The target is a chromo domain-containing protein from Mycena rosella: MGTPNAAPGATDLRSAVEVESDNENDSDEEETGIEFFNGHRWESRRNLEFQVVWTDGDVTWEPLANVNDCAAMEEYLVHRNIDDPLLLSKHKFLINPALKATNA

The starting antibody Fv, with its heavy chain (HC) and light chain (LC) each numbered sequentially: VH: QVQLQESGPGLVKPSETLSLTCTVSGGSVSGFDLSWIRQPPGKGLEWIGYINKNGSTSYNPSLKSRVTISVDTAKNQFSLNLNSVTAADTAVYYCARDPSLLGDDDDDDDDVMVWGQGTPVTVSS VL: DIVMTQSPLSLPVTPGEPASMSCRSSQSRVRKYEINPVDWYLQKPGQSPQLLIYLIINRASGVSDRFSGSGSGTNFTLKISRVEAEDVGVYYCMQANPTRDTFGPGTKVDIK

A model of the two together, with the target as the first chain:
Amino acid sequence: MGTPNAAPGATDLRSAVEVESDNENDSDEEETGIEFFNGHRWESRRNLEFQVVWTDGDVTWEPLANVNDCAAMEEYLVHRNIDDPLLLSKHKFLINPALKATNA
Amino acid sequence: QVQLQESGPGLVKPSETLSLTCTVSGGSVSGFDLSWIRQPPGKGLEWIGYINKNGSTSYNPSLKSRVTISVDTAKNQFSLNLNSVTAADTAVYYCARDPSLLGDDDDDDDDVMVWGQGTPVTVSS
Amino acid sequence: DIVMTQSPLSLPVTPGEPASMSCRSSQSRVRKYEINPVDWYLQKPGQSPQLLIYLIINRASGVSDRFSGSGSGTNFTLKISRVEAEDVGVYYCMQANPTRDTFGPGTKVDIK
């Protein structure tokens, strides 16, 4: 029975501020954290999405607005030597193509 | 090759509903964002709205209370209804199909934006 | 609401020479990594508009490499490296926003 709902213990927010907290709130709230971005795609000319790997093991495609200004965004862009998401490839890209989003 | 063609009445009386249909041939409406745009005489382009590939709509806020965009997949068409028209709604109306950016890397006819030729609509009593 | 402006509104050009036009968005609050996707369209006389550039910098399929887009923040530029007679028409920028698309007023390009 793996760790079906262990991810809620993370103290992550789905917004811009991520705090590495010493307080013990993370286990009693239904919060999930972002582990890393596995890739990106232009869902449309109006919508850049990232494939997010969550600390609970879930993988979803999320629009830029949901994941803007977080540590995973910074790390993803730095690895691509890009400082502006505008410059991300218009072709879909996955670091690990074996990962499948549950909301694809 | 993909072609889009607008159809509907060229003359509509004030306070009535303008109904236009865009027919897609040589390609599909499914899997694409679909837009309506208009151009009043001698003026620039004005976006009316679009319906995305998942069926969600987004409309120009100045028109939102009067506009409906819908898709008929079986007929390979999408439509515009604009209620309660006035002379300010006189324009050439265009339909357009966005390129598919989610296609798997291969270039085909789906990677271009296609516009209809435009249909003039006059609102006059 | 977002207002797009374009400059110049009228641009007389000489074939063989470069040309440049600009577009500005009134968008006042932008989060660090939010982008305001901006497209460029050409409407040649008597024709439907056609997409030239999308997402600020990407040429649409079939568009000559004489056209290039650039910009950041609220200022965007379309350049034609070498004008040809067939480039005559009205150039519109458009800012895409999840809740609406907004066209600029257009830059009319004519051979002088």

Every structure and binding effect described here comes from computation, and none has been measured.

The first variant is HC L102Q, at a CDR-H3 leucine that rests against target Arg41 and Glu43. Predicted binding is essentially unchanged, so the starting design remains the incumbent. The glutamine gives up Arg41 but adds a hydrogen bond to Glu43, apparently an even trade.

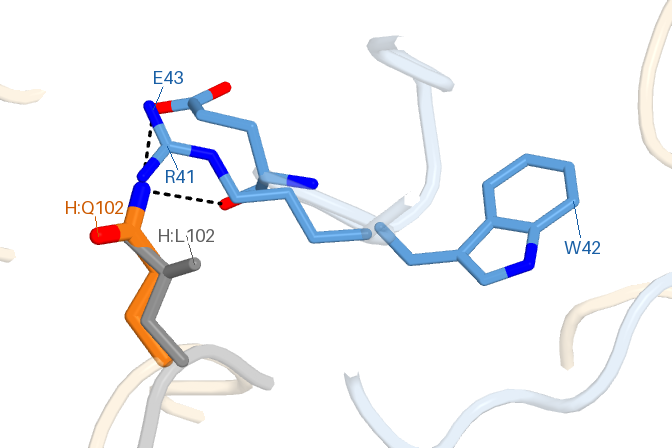
HC L102Q beside target Arg41, Trp42 and Glu43, with the old side chain gray, the new one orange and target residues blue. In every panel, a dashed line is a polar contact in that particular model; the discussion ignores those that don't recur across predictions.

LC K32V replaces a CDR-L1 lysine that lies against target Asp69 and forms a salt bridge with Glu74. The variant comes out level in the prediction and is not kept. Valine only grazes target Asn68 and Asp69, while LC Tyr33 and LC Pro98 pick up contacts. Either these compensate or the salt bridge contributes little.

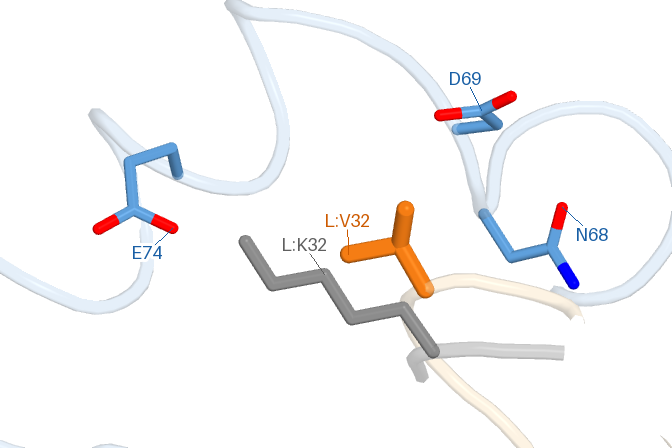
LC K32V with target Asn68, Asp69 and Glu74.

Next, LC D39E and LC D101Y change the aspartates that pair with target Arg45 and Arg46, respectively. This variant underperforms in silico. LC Glu39 reaches both arginines and LC Tyr101 hydrogen-bonds to Arg46, but HC Asp33 and HC Tyr50 lose their hold on Arg46. The larger side chains may disturb the arrangement around it, though their effects cannot be separated.

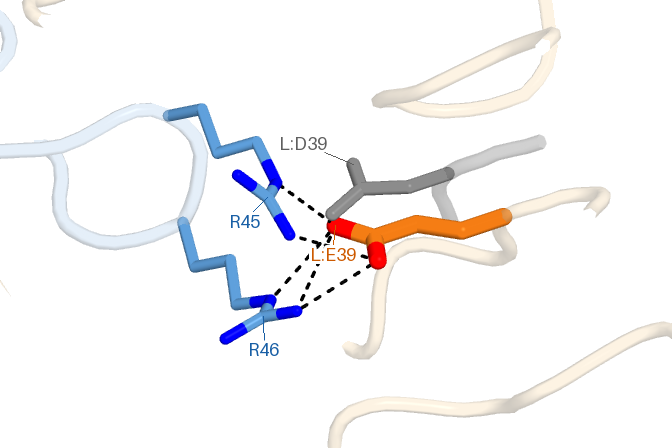
LC D39E with target Arg45 and Arg46.

LC R31S is combined with LC D101E. The arginine hydrogen-bonds to the backbone of target Ala65 and touches Asn68, while the aspartate pairs with Arg46. The predicted effect is negative. LC Ser31 hydrogen-bonds to Asn68 and LC Glu101 keeps the salt bridge, but contacts with target Asp69, Glu74 and Leu86 are lost elsewhere. A looser fit of the light chain could be responsible, arising from either swap.

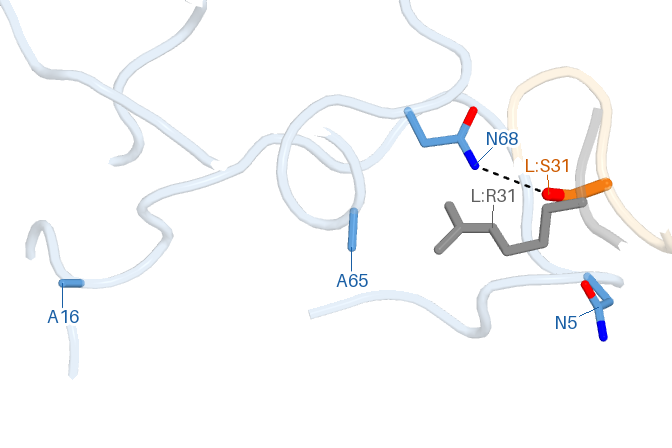
LC R31S with target Asn5, Ala16, Ala65 and Asn68.

LC Y33L removes a tyrosine that nestles among target Met73, Glu74, Leu77 and Pro85, hydrogen-bonding to Glu74 and, through its backbone, to Asn68. The swap is predicted to improve binding, and this variant becomes the incumbent. The leucine makes no lasting contact, and LC Arg31 and the LC Lys32 salt bridge also let go. Instead, HC Ser35 hydrogen-bonds to target Arg46, LC Pro37 meets Trp42 and LC Ile56 meets Leu87. The gain may come from the binder settling differently, since the leucine's own contacts cannot explain it.

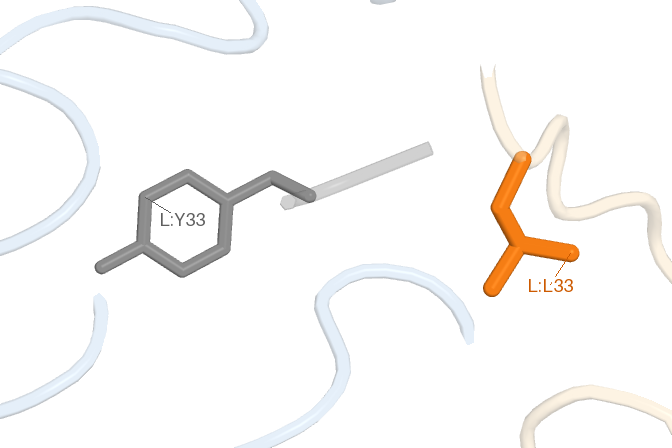
LC Y33L, with the old binder laid onto the new pose and no target residue near enough to draw.

HC L101I alters a CDR-H3 leucine lying across target Trp42, Ser44 and Arg45. Predicted binding is weaker than the incumbent's. Isoleucine merely brushes Trp42 and Glu43, and neighboring HC Leu102 loses target Arg41 and Glu43. Branching closer to the backbone probably suits this loop position less well in the current pose.

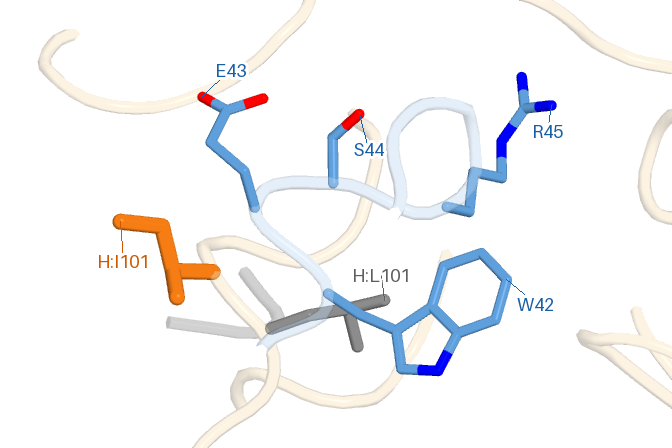
HC L101I with target Trp42, Glu43, Ser44 and Arg45.

HC L102Y puts an aromatic ring in place of the leucine touching target Arg41 and Glu43. It comes out behind in the prediction. Tyrosine touches the same residues, so the contacts offer no explanation. Since glutamine was tolerated, the ring's bulk is a possible cause.

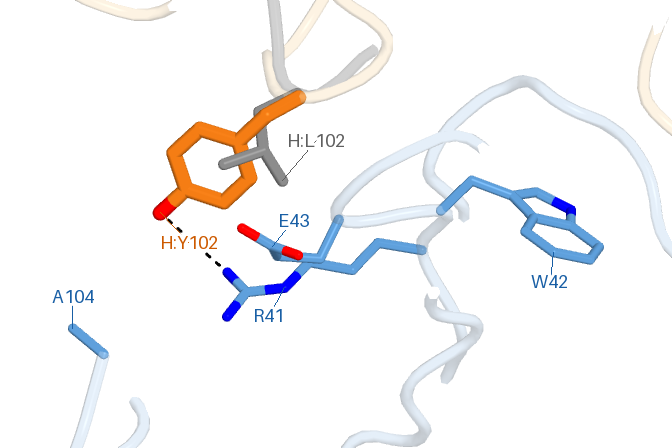
HC L102Y with target Arg41, Trp42, Glu43 and Ala104.

Another variant pairs HC L101I with LC R31Y. In the incumbent, the leucine covers target Trp42, Ser44 and Arg45, and the arginine has no stable partner. Together the swaps are predicted to impair binding. HC Ile101 sits against Trp42 and Glu43, and LC Tyr31 finds nothing to hold, although LC Leu33 now reaches target Asn68 and Pro85. The isoleucine's cost, already seen alone, could account for the result.

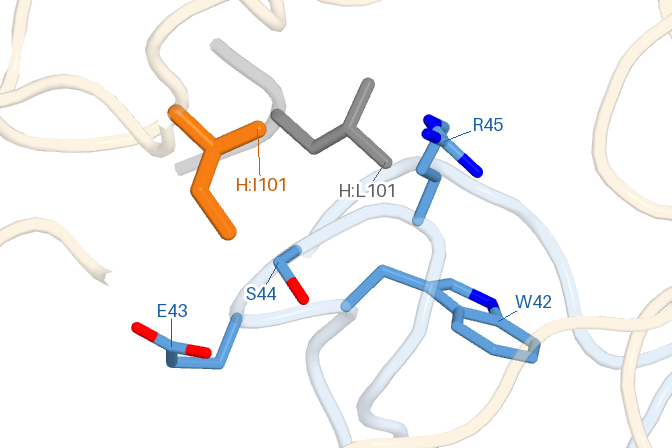
HC L101I with target Trp42, Glu43, Ser44 and Arg45.

HC L102Y is then joined by LC N58E, changing the leucine on target Arg41 and Glu43 and a CDR-L2 asparagine beside target Lys90. The variant underperforms in silico. Both new residues keep those neighbors, but the glutamate forms no salt bridge with Lys90. It seems unable to offset the tyrosine, which was unfavorable by itself.

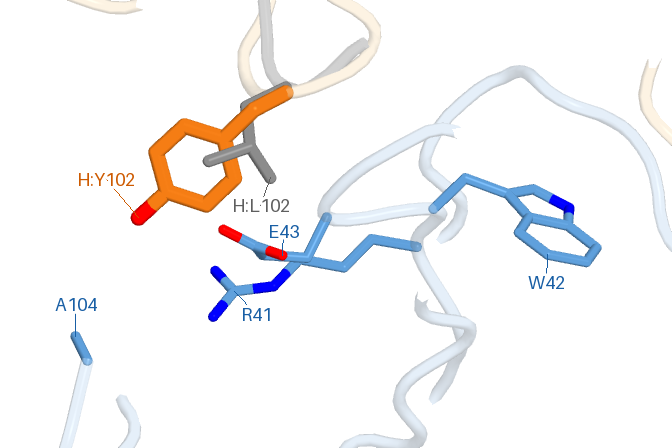
HC L102Y with target Arg41, Trp42, Glu43 and Ala104.

HC L101I, at the leucine over target Trp42, Ser44 and Arg45, is now combined with LC P37T, at a CDR-L1 proline touching target Trp42 and Leu86. The predicted effect is positive, and both swaps enter the incumbent. HC Ile101 only skims Ser44 and Arg45, while LC Thr37 keeps Trp42. Next door, LC Asn36 gains contact with target Arg46 and a hydrogen bond to the backbone of Leu48. Removing proline's constraint may let the loop rearrange. Because the isoleucine alone was unfavorable, the threonine appears to make the difference, although it is never tested without that partner.

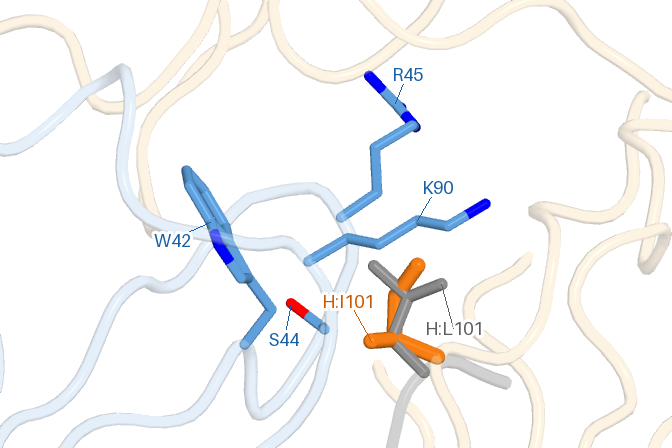
HC L101I with target Trp42, Ser44, Arg45 and Lys90.

LC L33I and LC D101Y change a leucine that stays clear of the target and an aspartate that now bridges target Arg45 and Arg46. Predicted binding is far weaker, and the incumbent stands. The modelled complex is too uncertain for its contacts to be read. Losing the negative charge between the arginines is the more plausible cause, but the isoleucine may contribute.

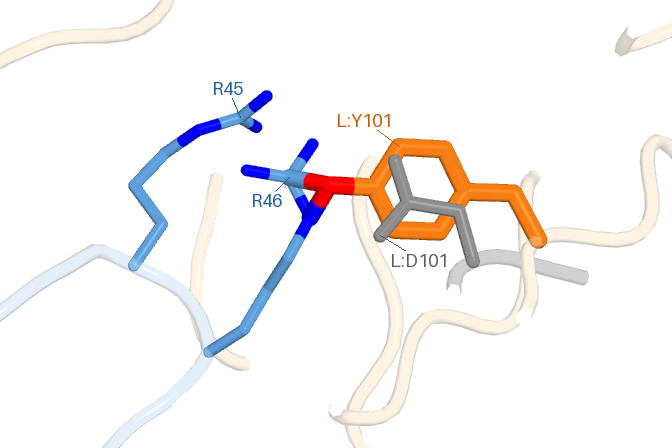
LC D101Y with target Arg45 and Arg46.

LC R31Y and LC L33Y place tyrosines at positions that have no stable target contact in the incumbent, the latter restoring the original residue. This variant outperforms in silico and takes over as the incumbent. LC Tyr31 lies against target Ala65 and Asn68. LC Tyr33 returns to Met73, Glu74, Leu77 and Pro85, with its hydrogen bonds to Asn68 and Glu74. Between them, LC Lys32 regains its salt bridge to Glu74, while LC Asn36 gives up its recent contacts. The loop seems to dock as a unit, with the rings covering nonpolar surface. Neither swap can take sole credit, and the earlier gain on removing LC Tyr33 suggests that its value depends on the surrounding residues.

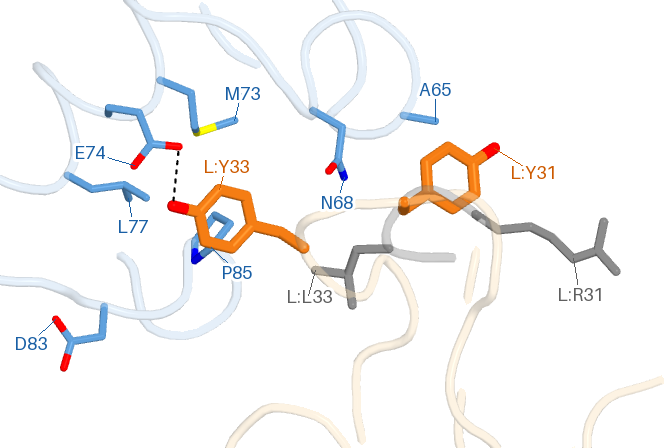
LC L33Y and LC R31Y with target Ala65, Asn68, Met73, Glu74, Leu77, Asp83 and Pro85.

HC D104S and LC D39K replace a CDR-H3 aspartate that just reaches target His91 and Lys92, and the aspartate paired with target Arg45. The variant comes out far behind in the prediction. HC Ser104 has no lasting contact, and LC Lys39 stays beside Arg45 without a salt bridge. Hydrogen bonds from HC Ser35 to target Arg46 and from HC Lys53 to the Glu43 backbone also disappear. Repulsion between the new lysine and Arg45 is the likely problem.

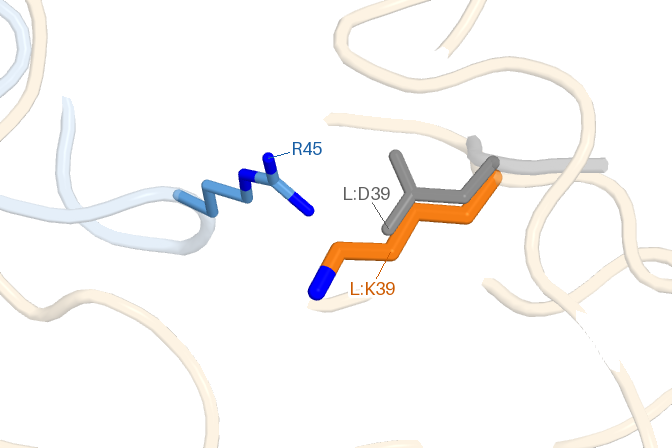
LC D39K with target Arg45.

HC D104G changes only the aspartate at the fringe of target His91 and Lys92. The predicted effect is neutral, and the incumbent is retained. Glycine makes no stable contact, so this side chain appears dispensable. That points to LC D39K as the source of the previous loss, although glycine is not an exact control for serine.

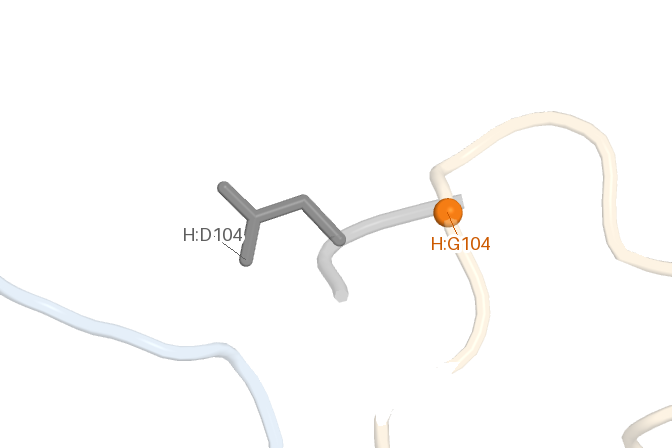
HC D104G, with the old binder laid onto the new pose and no target residue near enough to draw.

The best design overall carries HC L101I, LC R31Y and LC P37T, with LC Tyr33 back in place. Its interface is modelled with confidence, and its predicted binding is far stronger than that of the start.

Final sequence: VH: QVQLQESGPGLVKPSETLSLTCTVSGGSVSGFDLSWIRQPPGKGLEWIGYINKNGSTSYNPSLKSRVTISVDTAKNQFSLNLNSVTAADTAVYYCARDPSILGDDDDDDDDVMVWGQGTPVTVSS VL: DIVMTQSPLSLPVTPGEPASMSCRSSQSRVYKYEINTVDWYLQKPGQSPQLLIYLIINRASGVSDRFSGSGSGTNFTLKISRVEAEDVGVYYCMQANPTRDTFGPGTKVDIK

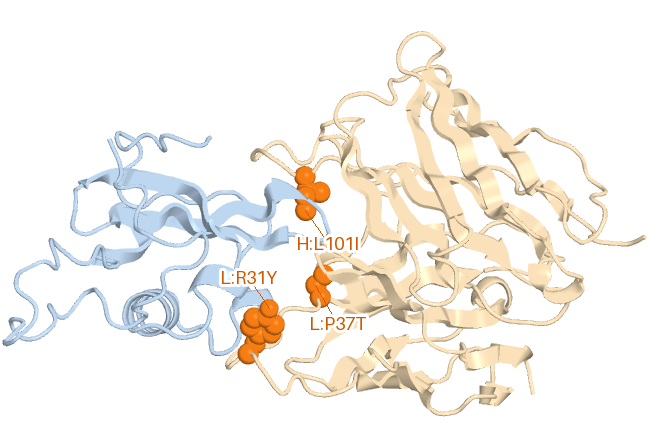
The final complex, with the target pale blue, the binder pale orange and side chains that differ from the start as orange spheres.

Against this target, the predictions favor short acidic side chains around Arg45 and Arg46. HC Asp33, HC Asp98, LC Asp39 and LC Asp101 supply them, supported by HC Ser35 and HC Tyr50. Every variant that changed either light-chain aspartate fared worse, even with glutamate, though always alongside another swap. The largest predicted losses accompanied lysine at LC 39 or tyrosine at LC 101.

The target strand from Arg41 to Ser44 suits medium-sized aliphatic residues at HC 101 and HC 102, with HC Lys53 pairing with Glu43. HC 102 tolerates glutamine, but tyrosine is best avoided, and isoleucine at HC 101 comes out ahead only with LC Thr37. In that setting, the predictions favor tyrosines at LC 31 and LC 33 together, covering target Ala65, Asn68 and the patch formed by Met73, Glu74, Leu77 and Pro85. LC Ile35, LC Leu55 and LC Ile56 add nonpolar contacts with target Leu64, Trp42, Leu86 and Leu87, though these positions are untested. HC 104 and, in the starting design, LC 32 appear to leave room for change.